Designing a nanobody against a RelE/ParE family toxin

The target is a bacterial toxin of the RelE/ParE family, from a type II toxin-antitoxin system, and the binder is a nanobody.

Target sequence, possibly a single domain: MFSIEYYNEAVQRDILALPAPLLARYAGLTRRMTIDGPNLAEPHTKAFGDGLFELRLKATNGIARVFYCTLVGRRIVMLHGSVKKTQTTPVRHRRLAEIRMRNVKKC

Starting nanobody, numbered sequentially along its chain: EVQLVESGGGLVQAGGSLGLSCSASGLISSLPLMGWYRQAPGKQREFVARILLGGITLYADTVKGRFTISRDNAKNTVYLQMNSLKPEDTAVYYCSSYNDDGTQYWGQGTLVTVSS

This is the structural model for those sequences.
Amino acid sequence: MFSIEYYNEAVQRDILALPAPLLARYAGLTRRMTIDGPNLAEPHTKAFGDGLFELRLKATNGIARVFYCTLVGRRIVMLHGSVKKTQTTPVRHRRLAEIRMRNVKKC
Amino acid sequence: EVQLVESGGGLVQAGGSLGLSCSASGLISSLPLMGWYRQAPGKQREFVARILLGGITLYADTVKGRFTISRDNAKNTVYLQMNSLKPEDTAVYYCSSYNDDGTQYWGQGTLVTVSS
Repeated sequence: MFSIEYYNEAVQRDILALPAPLLARYAGLTRRMTIDGPNLAEPHTKAFGDGLFELRLKATNGIARVFYCTLVGRRIVMLHGSVKKTQTTPVRHRRLAEIRMRNVKKC
Repeated sequence: EVQLVESGGGLVQAGGSLGLSCSASGLISSLPLMGWYRQAPGKQREFVARILLGGITLYADTVKGRFTISRDNAKNTVYLQMNSLKPEDTAVYYCSSYNDDGTQYWGQGTLVTVSS
């Protein structure tokens, strides 16, 4: 069974601040990840390689993305979550997640 | 079709404690998000607390430190322990949940009255 961790308290706070329908999707899909593993495949997850993934949340009130990575020992670490309210470039959000993934893997 | 039934409401003195429970029944697969809301007379319904299927909790600032939400997944039941109650906590408390298909369900509410 996989475990869910958060990069830090701010990441957890930001994800838990998602609007309720998106948060319900997050809770359901992350439960599936603990049972079935971190890659739920399209359309729910996208794998980027090197253990970096993106969880894709869609509900009636919007869309959200949560980047996460996998570590040895069946560990999933949530790195960055955002609501698609701005059309900021994917590079900014992915770059932040990649930096955090490197930091988590050093330990 | 999910049905939510609250219980535990009543009259309590300020500074007292009260426990609410909410049982879900019907056609249930999983309930990824369960929570409590409240509505005082003449006011809009407001968020109180929620708990994810994995056990993570979130509270409104007005109740943090005084209220504790928990759930029993085997019984599809969510609980709200309310301590250090104040007259401003007086409201009808509603249970809410989301099913796996994203449908939101509401209970009919239970009245909590906190007297000074």

The site is largely helical. The starting nanobody meets the target's Leu16, Ala20, Pro21, Leu23, Ala24, Tyr26, Ala27, Gly28 and Arg31, along with Tyr6 on a strand. Every structure and every effect of an edit here is inferred from computation, with nothing measured. Each mutant is built on the best design so far, the baseline, and compared with it.

1. In the binder's CDR2, Leu52 rests against the target's Leu16, Leu23, Tyr26 and Ala27, while Thr57 grazes Leu16. Does changing leucine 52 to glutamine and threonine 57 to alanine favour binding or disfavour it? The prediction disfavours it heavily, and the baseline stays. The mutant cannot be placed reliably on the target. A polar amide probably suits this greasy patch poorly, though the two edits cannot be separated.

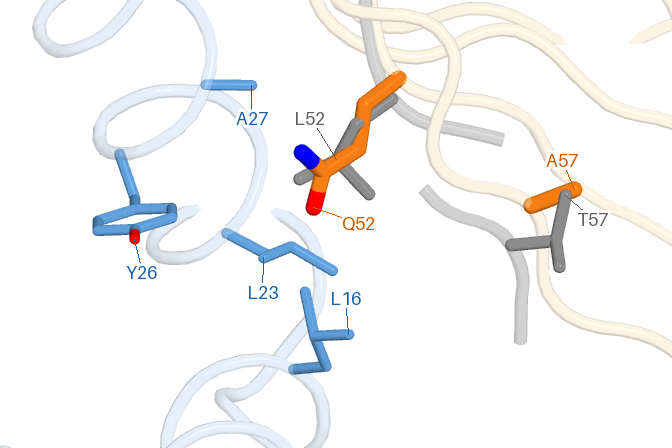
Leucine 52 to glutamine and threonine 57 to alanine beside the target's Leu16, Leu23, Tyr26 and Ala27, with old side chains gray, new ones orange and target residues blue. Here and below, any dashes link polar atoms that lie close in one sampled model; only those that persist from model to model count as bonds in the text.

2. Pro32, in the binder's CDR1, lies on the target's Ala24, Ala27 and Gly28. Would changing proline 32 to serine make a better binder? No, it is predicted to make a far poorer one. No dependable binding arrangement emerges. Proline's compact, nonpolar ring may both fit this flat surface and steady the loop, which serine would do less well.

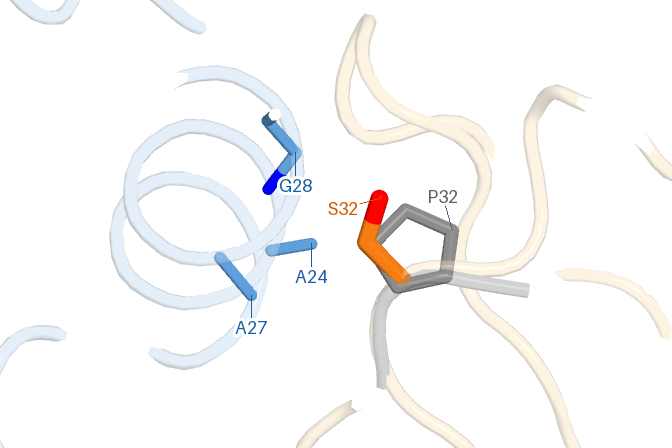
Proline 32 to serine, with the target's Ala24, Ala27 and Gly28.

3. The binder's neighbouring Leu33 touches the target's Ala20, Leu23 and Ala24. What would you expect from changing leucine 33 to isoleucine? Expect much weaker binding, with the model unsure where the nanobody sits. Both residues are equally large and similarly greasy, so shape probably matters: isoleucine branches closer to the backbone.

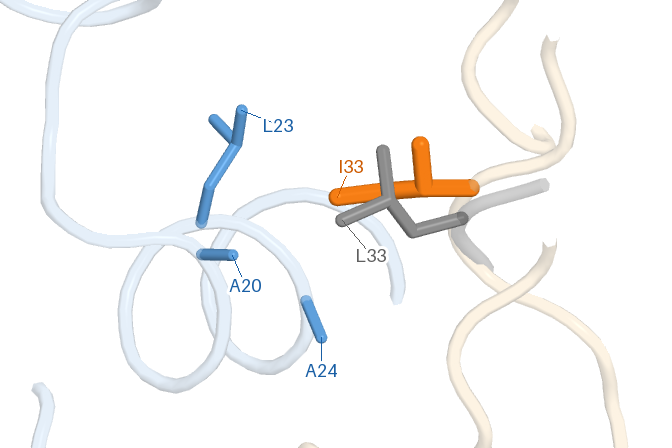
Leucine 33 to isoleucine, with the target's Ala20, Leu23 and Ala24.

4. Leu53, in the binder's CDR2, leans on the target's Arg31. Can you tell whether changing leucine 53 to isoleucine improves affinity? Yes, predicted affinity improves greatly, and this mutant becomes the baseline. Ile53 keeps Arg31 and also reaches Ala27. The earlier branch seems to put a methyl group where the helix has room for it.

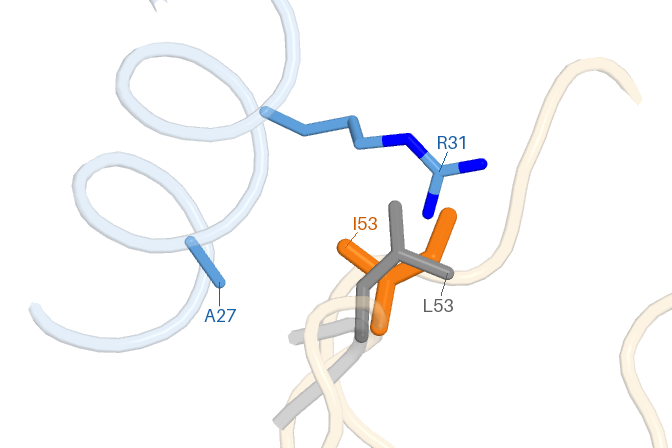
Leucine 53 to isoleucine, with the target's Ala27 and Arg31.

5. In this baseline's CDR2, Gly54 only brushes the target's Arg31, and Leu58 only brushes Leu16. With glycine 54 changed to glutamine and leucine 58 to tryptophan, is the binder stronger? No, it is modelled as weaker, so neither edit is kept. Gln54 lies against Ala27 and hydrogen-bonds to its backbone and to Thr30, while Trp58 skims Arg13. The binder's Arg50 gains a hydrogen bond to the Leu16 backbone and contact with Leu23, but its Ile56 loses the target's Tyr6. The new bonds apparently fail to offset a cost that could come from either edit.

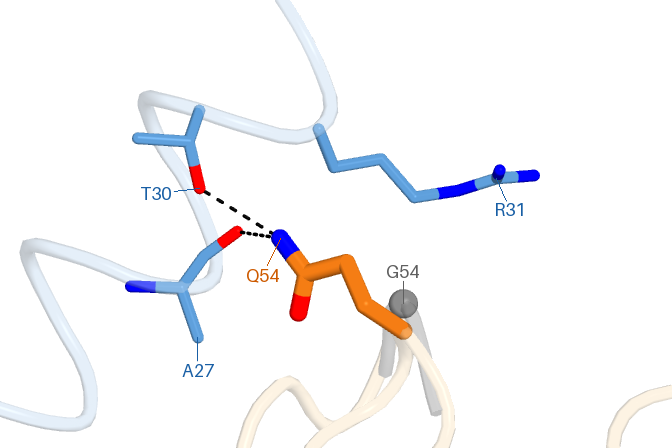
Glycine 54 to glutamine, with the target's Ala27, Thr30 and Arg31.

6. The binder's Pro32 still covers the target's Ala24, Ala27 and Gly28. Does changing proline 32 to arginine affect binding? It seems to: predicted binding weakens sharply, and the baseline stands. As with serine, no trustworthy complex forms in the model. A long, charged chain probably replaces neither the ring's close fit nor its stiffness.

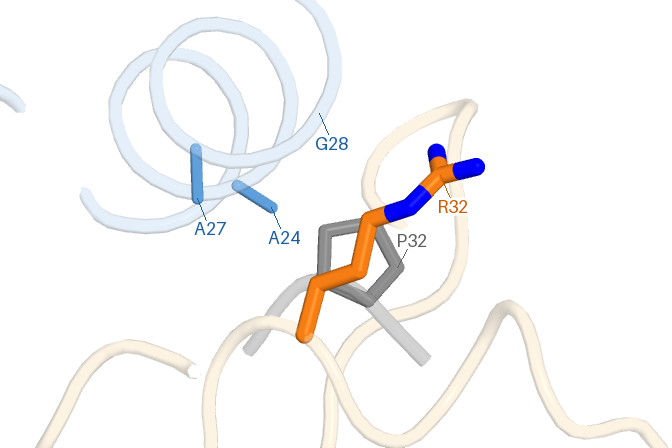
Proline 32 to arginine, with the target's Ala24, Ala27 and Gly28.

7. The binder's Leu52 contacts the target's Leu16, Leu23, Tyr26 and Ala27, and its Ile56, also in CDR2, contacts Tyr6 and Leu16. Does changing leucine 52 to isoleucine and isoleucine 56 to leucine favour binding? It does in the prediction, and both edits enter the baseline. Ile52 gives up only Tyr26, and Leu56 adds Gln12. The binder's Arg50 now hydrogen-bonds to the backbone of Leu16 and Leu18 and touches Leu23, although its Asp100 loses a backbone hydrogen bond to Arg25. The pair may seat CDR2 more snugly, but neither edit can be credited alone.

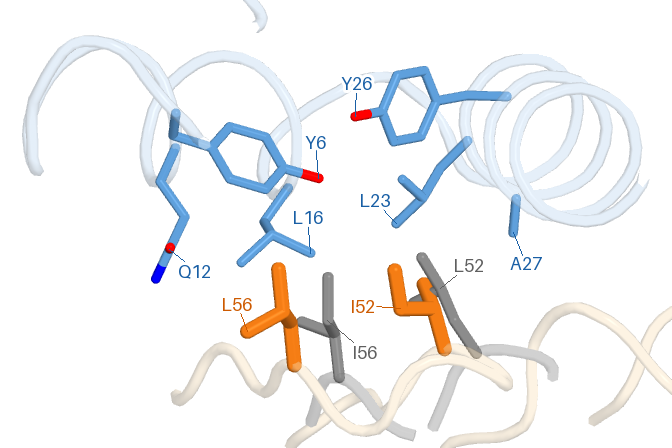
Leucine 52 to isoleucine and isoleucine 56 to leucine, with the target's Tyr6, Gln12, Leu16, Leu23, Tyr26 and Ala27.

8. Asn99, in the binder's CDR3, has no lasting contact with the target. Is the mutant with asparagine 99 changed to aspartate a better binder? No, the two are predicted to be on par, and asparagine stays. Asp99 also makes no stable contact, so its charge presumably has little to act on.

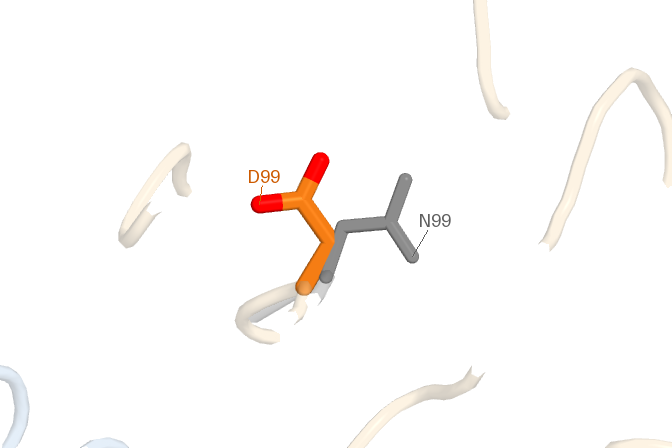
Asparagine 99 to aspartate, with no target residue near enough to draw.

9. The binder's Leu58 now rests on the target's Leu16 and Ala17. What would you expect from changing leucine 58 to tryptophan by itself? Expect much weaker binding, so leucine stays. Trp58 meets Arg13 instead, and the binder's Ile52 loses Leu16. The large ring seems to disturb the fit around Leu16, and may also have contributed to the fifth mutant's decline.

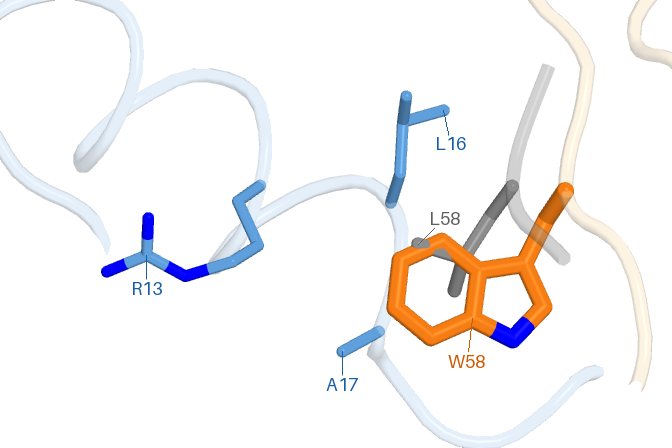
Leucine 58 to tryptophan, with the target's Arg13, Leu16 and Ala17.

10. Ser30, in the binder's CDR1, hydrogen-bonds to the target's Arg31. Does changing serine 30 to tryptophan improve affinity? No, computed affinity drops, and the edit is set aside. Trp30 lies against Gly28 and Arg31, but the hydrogen bond is gone. A small polar partner for the arginine may be worth more here than a broad ring.

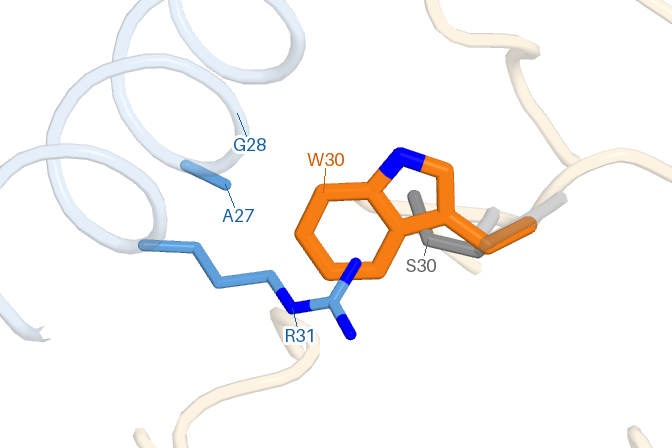
Serine 30 to tryptophan, with the target's Ala27, Gly28 and Arg31.

11. In the present baseline, the binder's Pro32 touches the target's Ala24 and Ala27. With proline 32 changed to tryptophan, is the binder stronger? No, it is predicted to be far weaker. Trp32 touches Ala27 and Gly28 but leaves Ala24. Small, charged and aromatic replacements have all fared badly, which suggests that proline's particular shape or rigidity matters.

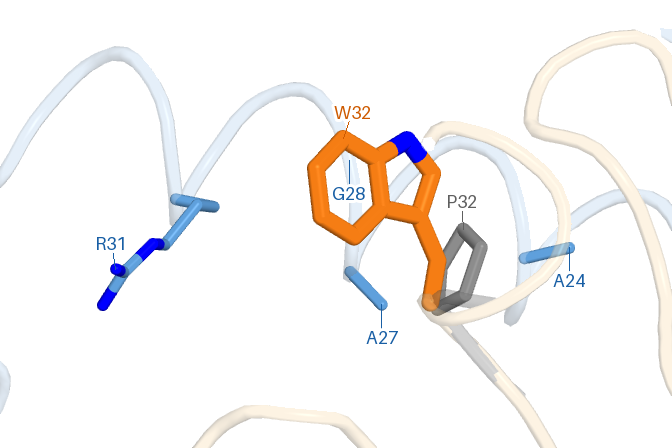
Proline 32 to tryptophan, with the target's Ala24, Ala27, Gly28 and Arg31.

12. Gly102, in the binder's CDR3, makes no persistent contact with the target. Does changing glycine 102 to valine affect binding? It seems to: modelled binding improves, and valine joins the baseline. Val102 settles against the target's Pro21 and Arg25, and the binder's Arg50 gains contact with Ala20. A nonpolar side chain probably covers surface that glycine left unused.

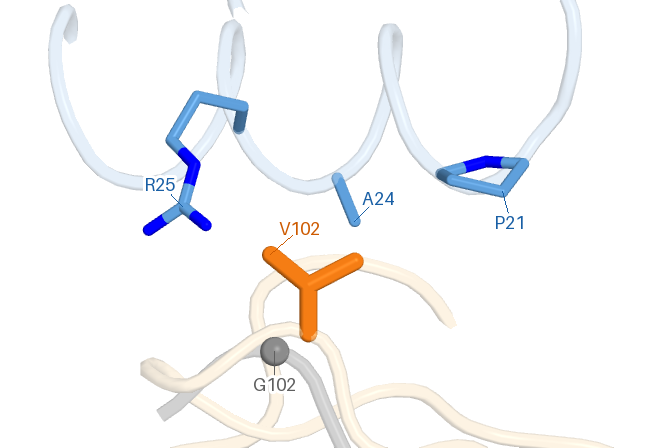
Glycine 102 to valine, with the target's Pro21, Ala24 and Arg25.

13. Tyr98, also in the binder's CDR3, lies across the target's Ala20, Pro21 and Ala24. Does changing tyrosine 98 to arginine favour binding or disfavour it? The prediction disfavours it strongly, so tyrosine remains. Arg98 touches the same residues, and the binder's Arg50 loses Ala20. Those contacts hardly explain so large a fall, but a flat ring plausibly suits this nonpolar surface better than a flexible, charged chain.

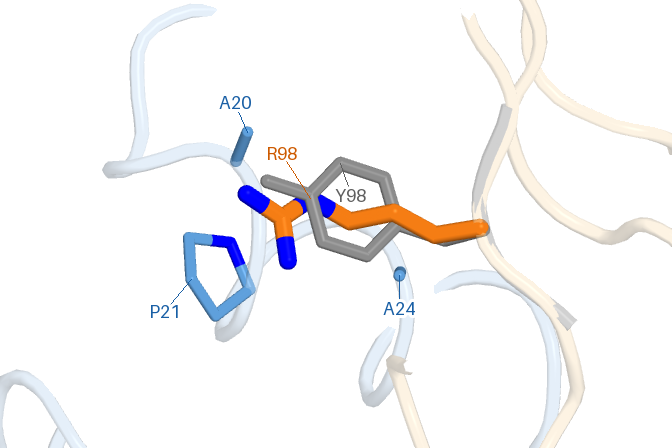
Tyrosine 98 to arginine, with the target's Ala20, Pro21 and Ala24.

14. The binder's Leu33 sits on the target's Ala20, Leu23 and Ala24, and its Leu58 on Leu16 and Ala17. Would changing leucine 33 to methionine and leucine 58 to methionine make a better binder? No, a poorer one is predicted, and both leucines stay. Met33 keeps the same partners, but Met58 only grazes Leu16. The binder's Arg50 loses Ala20 and its hydrogen bonds to the Leu16 and Leu18 backbone. Flexible methionine may hold the interface less firmly, though either edit could be responsible.

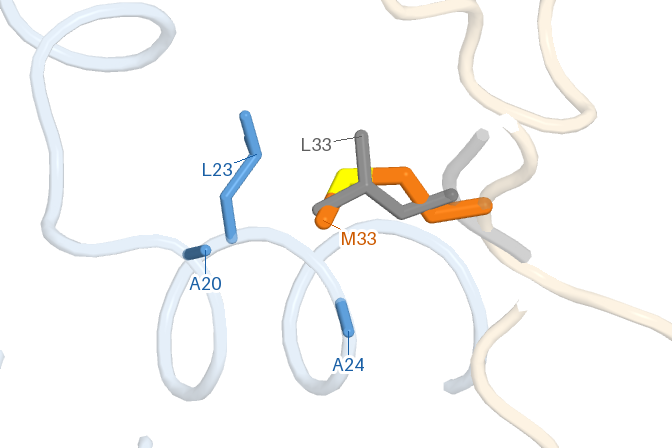
Leucine 33 to methionine, with the target's Ala20, Leu23 and Ala24.

15. The binder's Val102 touches the target's Pro21 and Arg25. What would you expect from changing valine 102 to leucine? Expect roughly unchanged binding, so valine is retained. Leu102 keeps Arg25 and trades Pro21 for Ala24. This position seems to benefit from an aliphatic side chain without demanding an exact shape.

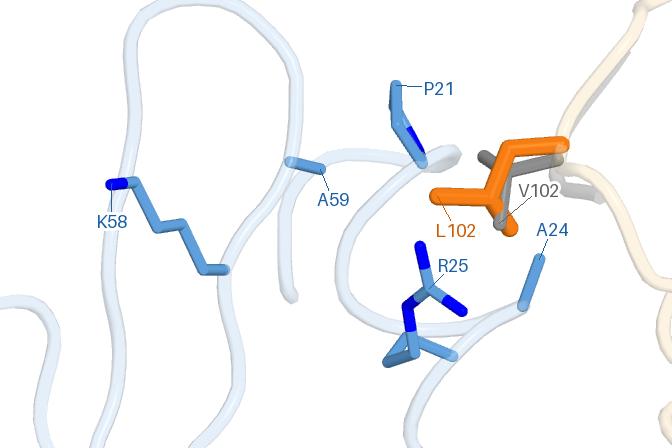
Valine 102 to leucine, with the target's Pro21, Ala24, Arg25, Lys58 and Ala59.

16. The binder's Ile52 nestles against the target's Leu16, Leu23 and Ala27. Does changing isoleucine 52 to phenylalanine improve affinity? No, predicted affinity drops steeply, and isoleucine stays. Phe52 keeps those partners and adds Tyr26, but the binder's Leu33 loses Ala20, and its Arg50 loses the hydrogen bonds to the Leu16 and Leu18 backbone. The ring is probably too bulky, pushing neighbouring binder residues out of place.

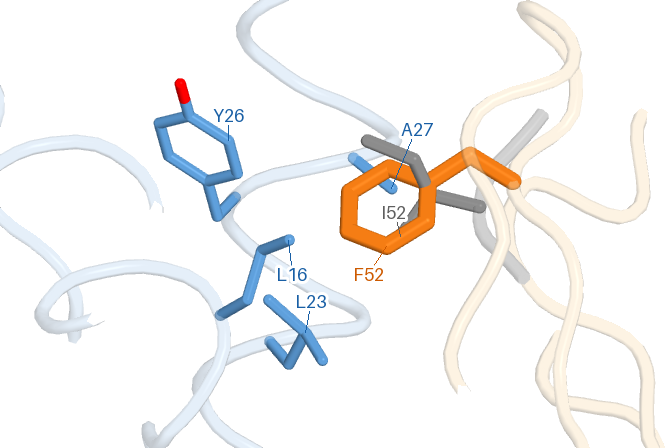
Isoleucine 52 to phenylalanine, with the target's Leu16, Leu23, Tyr26 and Ala27.

The best design is therefore the twelfth mutant, carrying leucine 52 to isoleucine, leucine 53 to isoleucine, isoleucine 56 to leucine and glycine 102 to valine. It is predicted to bind far better than the starting nanobody, with a confidently modelled interface that again includes the backbone hydrogen bond from its Asp100 to the target's Arg25.

Final sequence: EVQLVESGGGLVQAGGSLGLSCSASGLISSLPLMGWYRQAPGKQREFVARIIIGGLTLYADTVKGRFTISRDNAKNTVYLQMNSLKPEDTAVYYCSSYNDDVTQYWGQGTLVTVSS

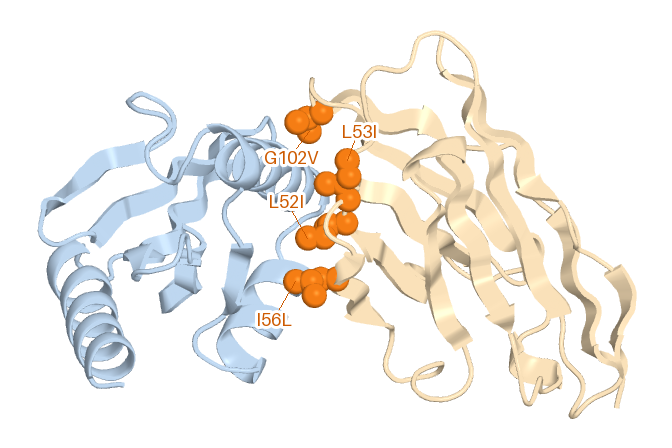
The whole final complex, with the target pale blue, the binder pale orange and side chains that differ from the start as orange spheres.

So what does this target want? The predictions favour closely fitted, nonpolar side chains along its helical face. In the binder's CDR1, that means Pro32 and Leu33 over the patch around Ala24. In CDR2, it means medium aliphatic residues: Ile52, Leu56 and Leu58 around the target's Leu16, and Ile53 against Ala27 and Arg31. In CDR3, it means Tyr98's ring across Ala20, Pro21 and Ala24, with valine or leucine at 102 beside Arg25. The binder's Ser30 and Arg50 supply polar contacts that look worth preserving.

The predictions discourage replacing Pro32, putting arginine at 98, and placing large rings at 30, 52 or 58. Added contacts can come at the expense of a neighbour's fit, and even leucine and isoleucine are not interchangeable: the same swap is predicted to help greatly at 53 and hurt greatly at 33.